# Fitting a minibinder to a phosphate transporter's substrate-binding protein

A site that mixes hydrophobic side chains, charged groups and exposed backbone poses a chemical problem: a binder must cover the greasy parts while giving partners to the polar groups it takes out of water. A 71-residue minibinder faced such a site on a phosphate ABC transporter substrate-binding protein from Alphaproteobacteria. All structures and binding outcomes here were predicted by computation, and none was measured in an experiment.

Target sequence: MTFIASMPMYDPPEERETVDLSWRRVRDALRLRGIAAPERLVRRNADLPAVPGGIRDVAGNIIAPDPVTLPPEELDLHTLWRHPDLLFGETCWGPLEQGLRPFVHVIAQNSYSGVPGGEGILYRSALITRSKAQRPAPVPSDTPVMPDLAGKHFAFNTLDSRSGYLSVERDLHAQGASMRAFSRMTPTGSHLASLRMVAANEADIAAIDCKSWAMTQRHHPSLSAKLHVAGWTAPSTGLPFICSVHLPEAIRRNVADVARAIFLPPARC

Starting binder sequence: DFEDLIEEILERFEERRYSRFLRRQFRILLRRFARAGLTREEALEEFERFFPDFPYAWLRNSRDYYYYFYY

Predicted structure:
């Protein structure tokens, strides 16, 4: 059995050294406990061990393809998350709630302390529009700070994203509105792609988790200079760390202990 | 259930033009409509109302190559 690990959620090229350092802390702590943690993180489908016949649940149903059948230079997160050899992974509460949860253990949470809009395990989405010269950016709050969305074109990363879609839907519903307030909605594949659409005047607004927004400001200052924080969603639990339900219990407990010592404990369990 | 509807939509617009990402978005959306109790006809109307530019605007972008800030 060859264990795999991944931390793909905040892993742009500009952050890879930092993410690799973070993995080395987890890896070395696990190796001290006698667990054969992998040397390197998975970053593409070619890095995933083959699973002949496809990845199956306990009932024998295919729940993800054999990674060997996937485009090797891409990374299919839904296959990665379901992989039986996943020792340490990173996901979103959106996919967890939409069918991932039976196949993984939630072992820890990312911290968002020190990031504007973040608070411990909680994050908010910045609601991003093109720059307007005279408005100060709103302050994050425990309740939504929503700009006028009526008739706007919404760009979002994926429909099962907590930060990019589901939090906006939740906050609109709490105010008696709905996603039908938007005239158009476009799935873009990533927060960065959503930001580029807004900056190019191809969409009006996007929802971007506070950590991704902070990284965009740091690594893409020309892009962020065209953009404005027009509001904030209410907080949600941020991105969790996971492992496969197929791990032996002793290994799972040690991975959870290491993850909670380096990151934060989950909100429950 | 809406799996047949998903394939019907994709067949209309030739599967080769759609990324794995886009196919996943359609499946998520239509399943959410099913959970909300929409009929097949209501789900099609909502799909077209939410995405009036489908499929042309979506076919131009190979979004699977954007590896930054997925969620």
């Amino acid at each position: 059995m060859t264990f795999i690990a991944s931390m793909p959620m905040y892993d742009p090229p500009e952050e890879r050294e930092t993410v690799d350092l973070s993995w080395r802390r987890v890896r070395d702590a696990l190796r001290l406990r006698g667990i054969a943690a992998p040397e390197r993180l998975v970053r593409r489908n070619a890095d995933l061990p083959a699973v002949p016949g496809g990845i199956r649940d306990v009932a024998g149903n295919i729940i993800a393809p054999d990674p060997v059948t996937l485009p090797p230079e891409e990374l299919d997160l839904h296959t990665l998350w379901r992989h039986p050899d996943l020792l340490f992974g990173e996901t979103c509460w959106g996919p967890l709630e939409q069918g991932l949860r039976p196949f993984v253990h939630v072992i820890a949470q990312n911290s968002y302390s020190g990031v504007p809009g973040g608070e411990g395990i909680l994050y908010r989405s910045a609601l991003i529009t093109r720059s307007k010269a005279q408005r100060p950016a709103p302050v994050p709050s425990d309740t939504p700070v929503m700009p006028d969305l009526a008739g706007k074109h919404f760009a979002f990363n994926t429909l099962d994203s907590r930060s990019g879609y589901l939090s906006v839907e939740r906050d609109l519903h709490a105010q008696g509105a709905s996603m039908r307030a938007f005239s158009r909605m476009t799935p873009t594949g990533s927060h960065l792609a959503s930001l580029r659409m807004v900056a190019a005047n191809e969409a009006d607004i996007a929802a971007i988790d506070c950590k991704s927004w902070a990284m965009t400001q740091r690594h893409h200052p020309s892009l962020s200079a065209k953009l404005h924080v027009a509001g904030w969603t209410a907080p949600s639990t941020g991105l969790p760390f996971i492992c496969s339900v197929h791990l032996p219990e002793a290994i799972r407990r040690n991975v959870a202990d290491v993850a909670r010592a380096i990151f934060l404990p989950p909100a429950r369990c | 259930d809406f799996e047949d509807l998903i394939e019907e939509i994709l067949e209309r617009f030739e599967e080769r033009r759609y990324s794995r990402f886009l196919r996943r978005q359609f499946r998520i959306l239509l399943r959410r409509f099913a959970r909300a109790g929409l009929t097949r006809e209501e789900a099609l109307e909502e799909f077209e109302r939410f995405f009036p530019d489908f499929p042309y605007a979506w076919l131009r972008n190979s979004r699977d190559y954007y590896y930054y800030f997925y969620y």

In the starting model, the binder's second helix lay against target His78 and the loop from Asn157 to Asp160. Its third helix and the following loop met target Arg180 and the strand from Arg184 to Pro187, which the fourth helix also touched. An aromatic tail, binder Tyr67 to Tyr71, completed the interface. Each variant was made from, and compared with, the best design so far.

## The fourth helix and the tip of the tail

The mutation R63L replaced a fourth-helix arginine that only grazed target Met197. The variant was a poorer predicted binder and was set aside. Leu63 found no lasting partner, and the salt bridge from binder Arg32 to target Glu169 disappeared, as did the packing of binder Trp58 against target Pro187. The local contacts did not explain these distant changes.

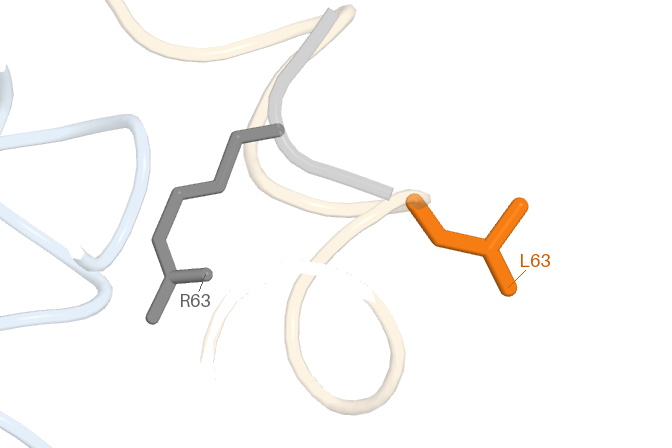
R63L, with the old binder laid onto the new pose, the old side chain gray and the new one orange; target residues, blue in close-ups, are too distant to be drawn here. In every panel, a dashed line is a polar contact in that particular model; the discussion ignores those that don't recur across predictions.

Y71I changed the binder's terminal tyrosine, which nestled among target residues including Met9, Leu77, Trp81 and Pro95 and hydrogen-bonded to His78 and Asp160. Predicted binding was about the same, and Tyr71 stayed. The pose shifted, placing Ile71 against target His191, Asp209 and Leu239, with a backbone hydrogen bond to Ser161. These alternative contacts may have made up for those of the ring.

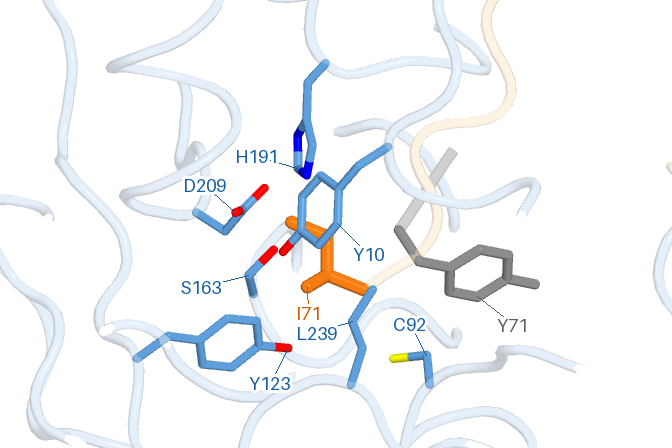
Y71I amid target Tyr10, Cys92, His191, Asp209 and Leu239.

## The helices and their adjoining loops

In the loop after the third helix, P52H exchanged a proline that lightly brushed target Ser183 and Arg184. The result was neither a better nor a poorer predicted binder and was not kept. His52 also made only glancing contact with Arg184, and binder Asp53 lost its salt bridge to that residue, which suggested that the bridge was dispensable in this design.

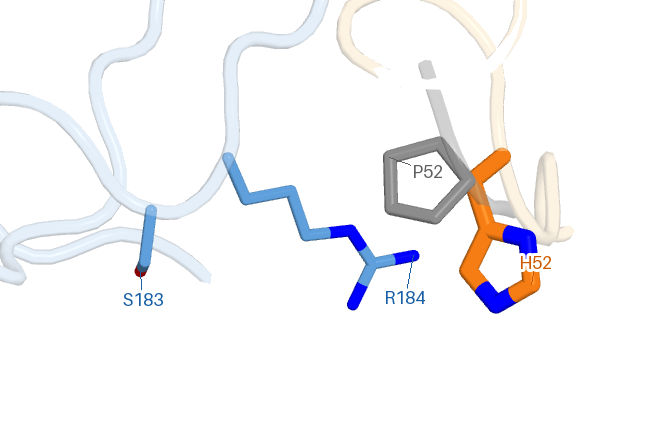
P52H beside target Ser183 and Arg184.

R32I/R49Q removed two binder arginines: Arg32 formed a salt bridge with target Glu169, while Arg49 rested against the like-charged target Arg180. Together the mutations gave a poorer predicted binder, and both were dropped. Ile32 had no steady contact, Gln49 scarcely reached Arg180, and binder Phe50 and Phe51 lost some packing. Any relief of repulsion may have been outweighed by these losses, although the two mutations could not be judged separately.

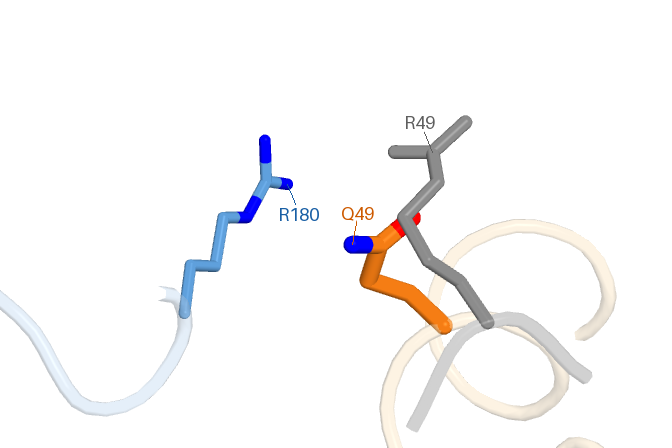
R49Q next to target Arg180.

R24A/R32N altered the second helix, where Arg24 packed against and hydrogen-bonded to target His78, and Arg32 paired with target Glu169. This variant was also a poorer predicted binder and was discarded. Neither new residue held on to the target, and binder Gln25 lost its hydrogen bond to target Thr158. The shorter side chains probably lacked the reach needed at one or both positions.

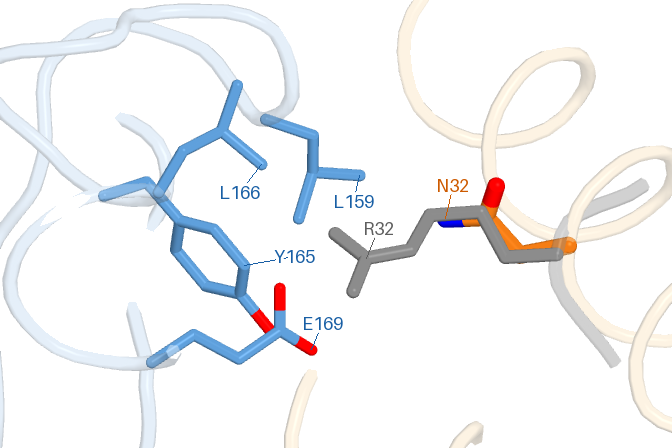
R32N with target Leu159, Tyr165, Leu166 and Glu169.

Y66F took the hydroxyl from a binder loop tyrosine that skimmed target Gly189 and Ser190. It yielded a comparable predicted binder, so Tyr66 remained. Phe66 made no persistent contact, while small gains and losses appeared elsewhere. The hydroxyl seemed to contribute little.

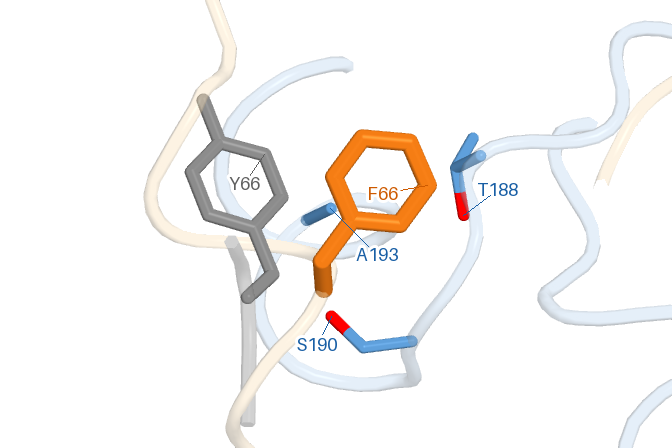
Y66F near target Thr188, Ser190 and Ala193.

## The second helix and the tail

R24Y/Y70R changed both the binder arginine facing target His78 and a tail tyrosine that lay against target Leu77 and bonded through its backbone to Asn157. The variant was a better predicted binder and became the best design so far.

Tyr24 packed against target His78 and Asp160 and hydrogen-bonded to the latter. Arg70 preserved the old tyrosine's contacts and added a hydrogen bond to the backbone of target Leu75, a role suited to its long, donor-rich side chain. Either mutation, or both, could have supplied the gain.

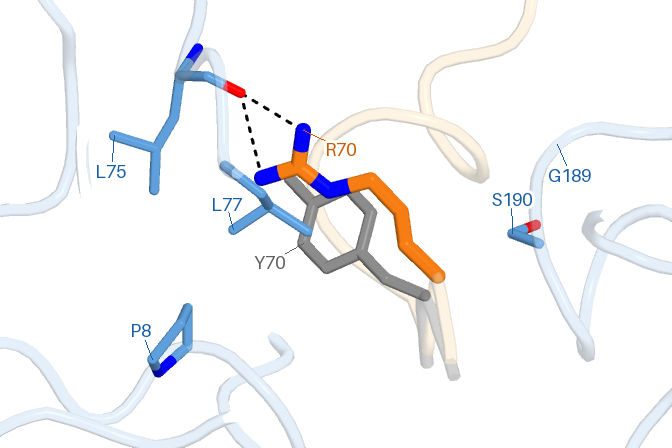
Y70R with target Pro8, Leu75, Leu77, Gly189 and Ser190.

Y24S then removed the newly installed ring from its place against target His78 and Asp160. A poorer predicted binder resulted, and Tyr24 was retained. Ser24 had no stable contact, so a hydroxyl apparently needed the ring's length and surface to be useful here. This favored tyrosine over serine, without showing how much R24Y had contributed to the earlier gain.

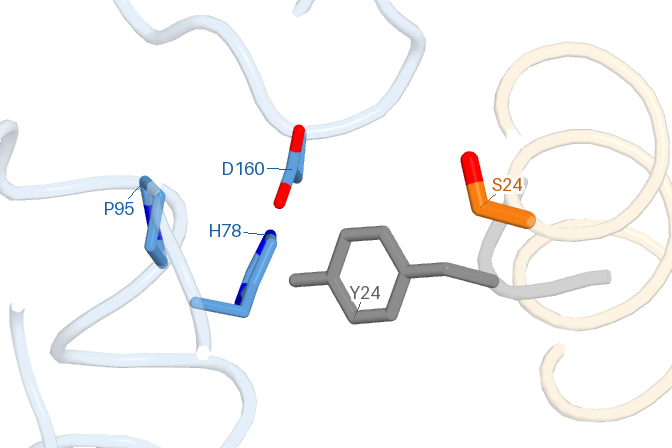
Y24S facing target His78, Pro95 and Asp160.

R70Q/Y71W modified the end of the tail, where Arg70 touched target Leu75, Leu77 and Asn157, and Tyr71 occupied its pocket with a hydrogen bond to target Asp160. The pair made a poorer predicted binder and was not adopted. Gln70 kept only the backbone bond to Asn157. Trp71 preserved most of the packing but hydrogen-bonded to target Thr158 instead. The lost arginine contacts or the bulkier ring might have been responsible.

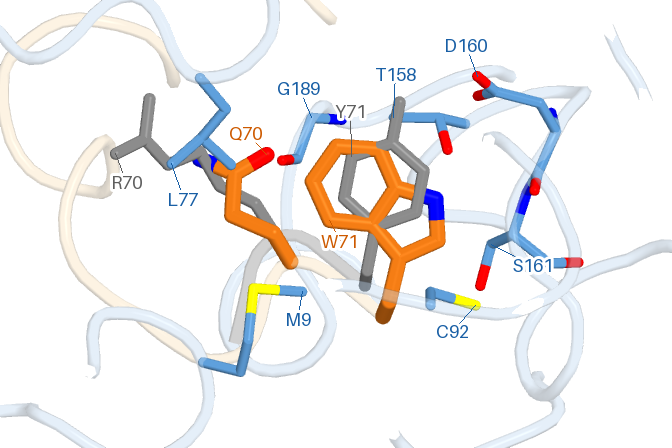
R70Q/Y71W among target Met9, Leu77, Cys92, Thr158, Asp160 and Ser161.

Y68Q replaced a tail tyrosine that spread across target Pro12, Pro13, Glu14, Leu192 and His220, with a hydrogen bond to Glu14 and a backbone bond to Ser190. This proved a better predicted binder, and Gln68 was carried forward with Tyr24 and Arg70.

Gln68 retained only the Ser190 bond and the Leu192 contact, but binder Phe51 and Trp58 now packed against target Pro187. A smaller residue in the tail may have let the rest of the binder settle against the target strand. The extent of one residue's contacts was evidently a weak guide to its value.

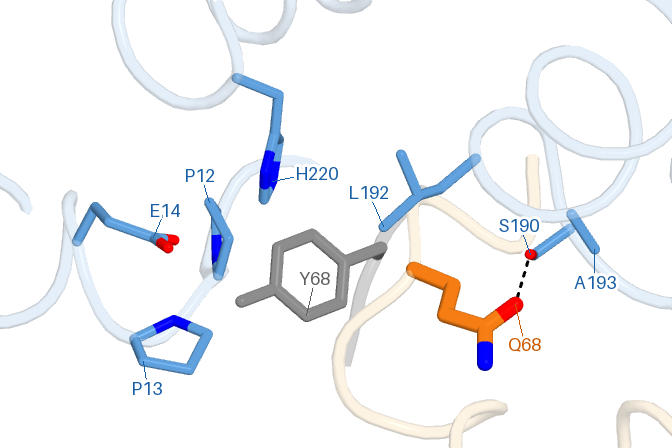
Y68Q with target Pro12, Pro13, Glu14, Ser190, Leu192 and His220.

## The fourth helix and the loops on either side

R60E/Y71R reversed the charge of binder Arg60, which formed a salt bridge with target Glu202, and put a charged residue in place of the pocket-filling Tyr71. The variant was a far poorer predicted binder and was rejected. Glu60 had no regular partner, and Arg71 touched only target Met9 and Leu77. Repulsion from Glu202 and the cost of placing a charge in a largely hydrophobic pocket were both plausible causes.

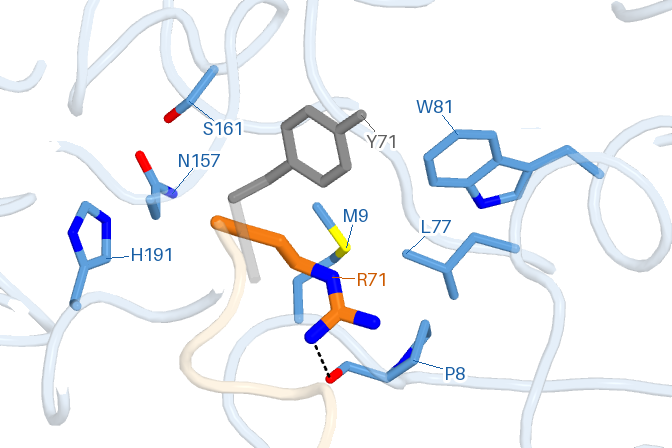
Y71R near target Met9, Leu77, Trp81, Asn157, Ser161 and His191.

In the fourth helix, A57V/N61L replaced an alanine resting against target Met197 and an asparagine that touched target Ala193 and hydrogen-bonded to the backbone of Thr188. Predicted binding fell sharply, and neither mutation was kept. Val57 contacted target Thr186 and Met197, while Leu61 lay against Thr188 without the hydrogen bond. Leucine's side chain cannot satisfy a backbone polar group, and valine is bulkier and less suited to helices than alanine, so either could have done the harm.

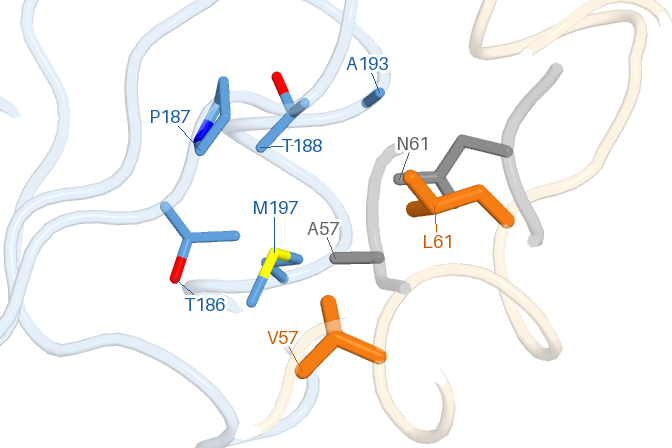
A57V/N61L against target Thr186, Pro187, Thr188, Ala193 and Met197.

F54Y/Q68Y added a hydroxyl to the binder loop phenylalanine on target Pro187 and restored tyrosine where Gln68 met target Ser190 and Leu192. The outcome was a much poorer predicted binder, which was abandoned. Tyr68 recovered its former contacts, but Tyr54 came away from the target. Undoing Y68Q probably explained part of the decline, and the lost packing at Pro187 may have added to it.

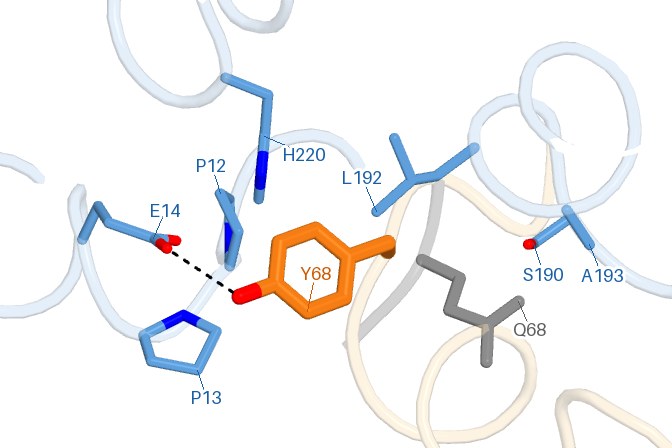
Q68Y beside target Pro12, Pro13, Glu14, Ser190, Leu192 and His220.

F54H/R60K substituted a smaller, polar ring for the phenylalanine on target Pro187 and a lysine for the arginine paired with target Glu202. It too was a far poorer predicted binder, leaving the best design so far unchanged. Neither His54 nor Lys60 kept a consistent contact. Conserving a ring and a positive charge was apparently not enough.

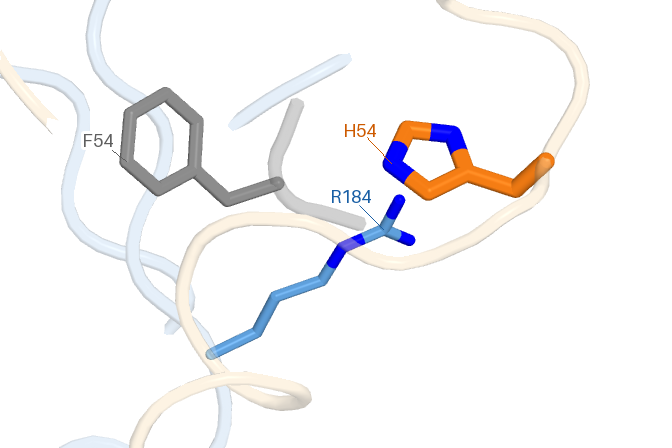
F54H near target Arg184, with the old binder laid onto the new pose.

R60K alone changed only the binder's partner for target Glu202. This was a poorer predicted binder and was not kept, though the drop was smaller than with F54H/R60K. Lys60 hardly reached Glu202, suggesting that the salt bridge depended on arginine's length and broad guanidinium group. The comparison also implied that F54H had carried a cost of its own.

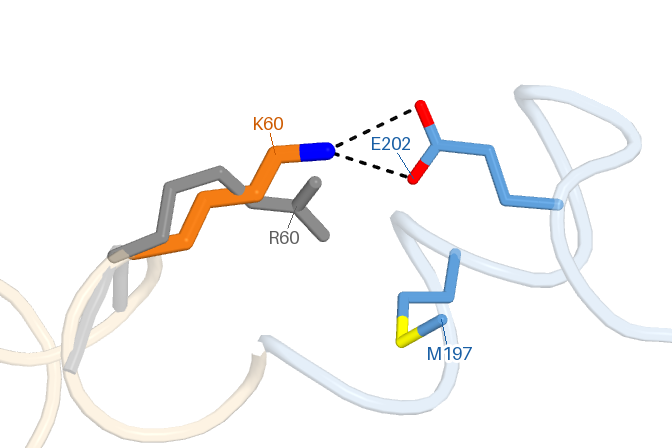
R60K with target Met197 and Glu202.

F54H/Y66V replaced the phenylalanine on target Pro187 along with binder Tyr66, which by then had no steady contact. The combination produced a much poorer predicted binder and was set aside. Val66 formed a backbone hydrogen bond to target Ser190, while His54 again lacked a partner. Every variant that changed Phe54 had lost that residue's packing against Pro187 and fared far worse, which pointed to a need for a nonpolar ring, although Phe54 was never mutated alone.

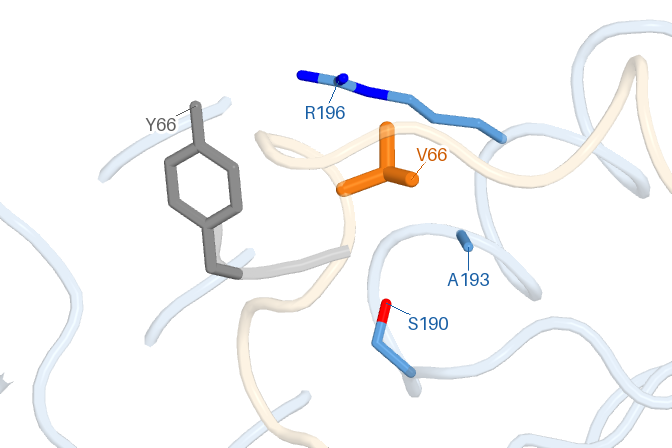
Y66V near target Ser190, Ala193 and Arg196, with the old binder laid onto the new pose.

## The interface as a whole

The best design overall carried R24Y/Y68Q/Y70R. It was a far better predicted binder than the starting design, and its interface was modelled with confidence.

Final binder sequence: DFEDLIEEILERFEERRYSRFLRYQFRILLRRFARAGLTREEALEEFERFFPDFPYAWLRNSRDYYYQFRY

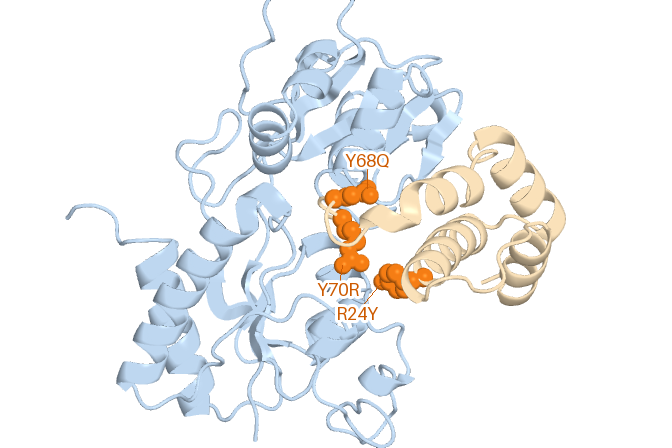
The final complex, with the target pale blue, the binder pale orange and the side chains that differ from the start shown as orange spheres.

Along the binder's second helix, the predictions favored side chains long enough to reach target His78 and the loop around Leu159. Binder Tyr24 and Arg32 served this role alongside Phe21, Gln25 and Ile28. Around target Pro187, the favored design gathered the hydrophobic rings of binder Phe51, Phe54 and Trp58. In the fourth helix, the predictions preferred arginine at position 60 for target Glu202 and, judged as a pair, a small Ala57 with a hydrogen-bonding Asn61.

In the tail, they favored glutamine over tyrosine at position 68 and, in combination with Tyr24, an arginine at 70 that reached the target backbone. Binder Phe69 packed around target His191 but was never varied. Position 71 accepted either tyrosine or, in a shifted pose, isoleucine.

The predictions argued against serine at binder position 24, lysine at 60 and leucine at 63. On the less direct evidence of paired mutations, they also disfavored shorter side chains at 32, polar rings at 54, an acid at 60 and a positively charged side chain at 71.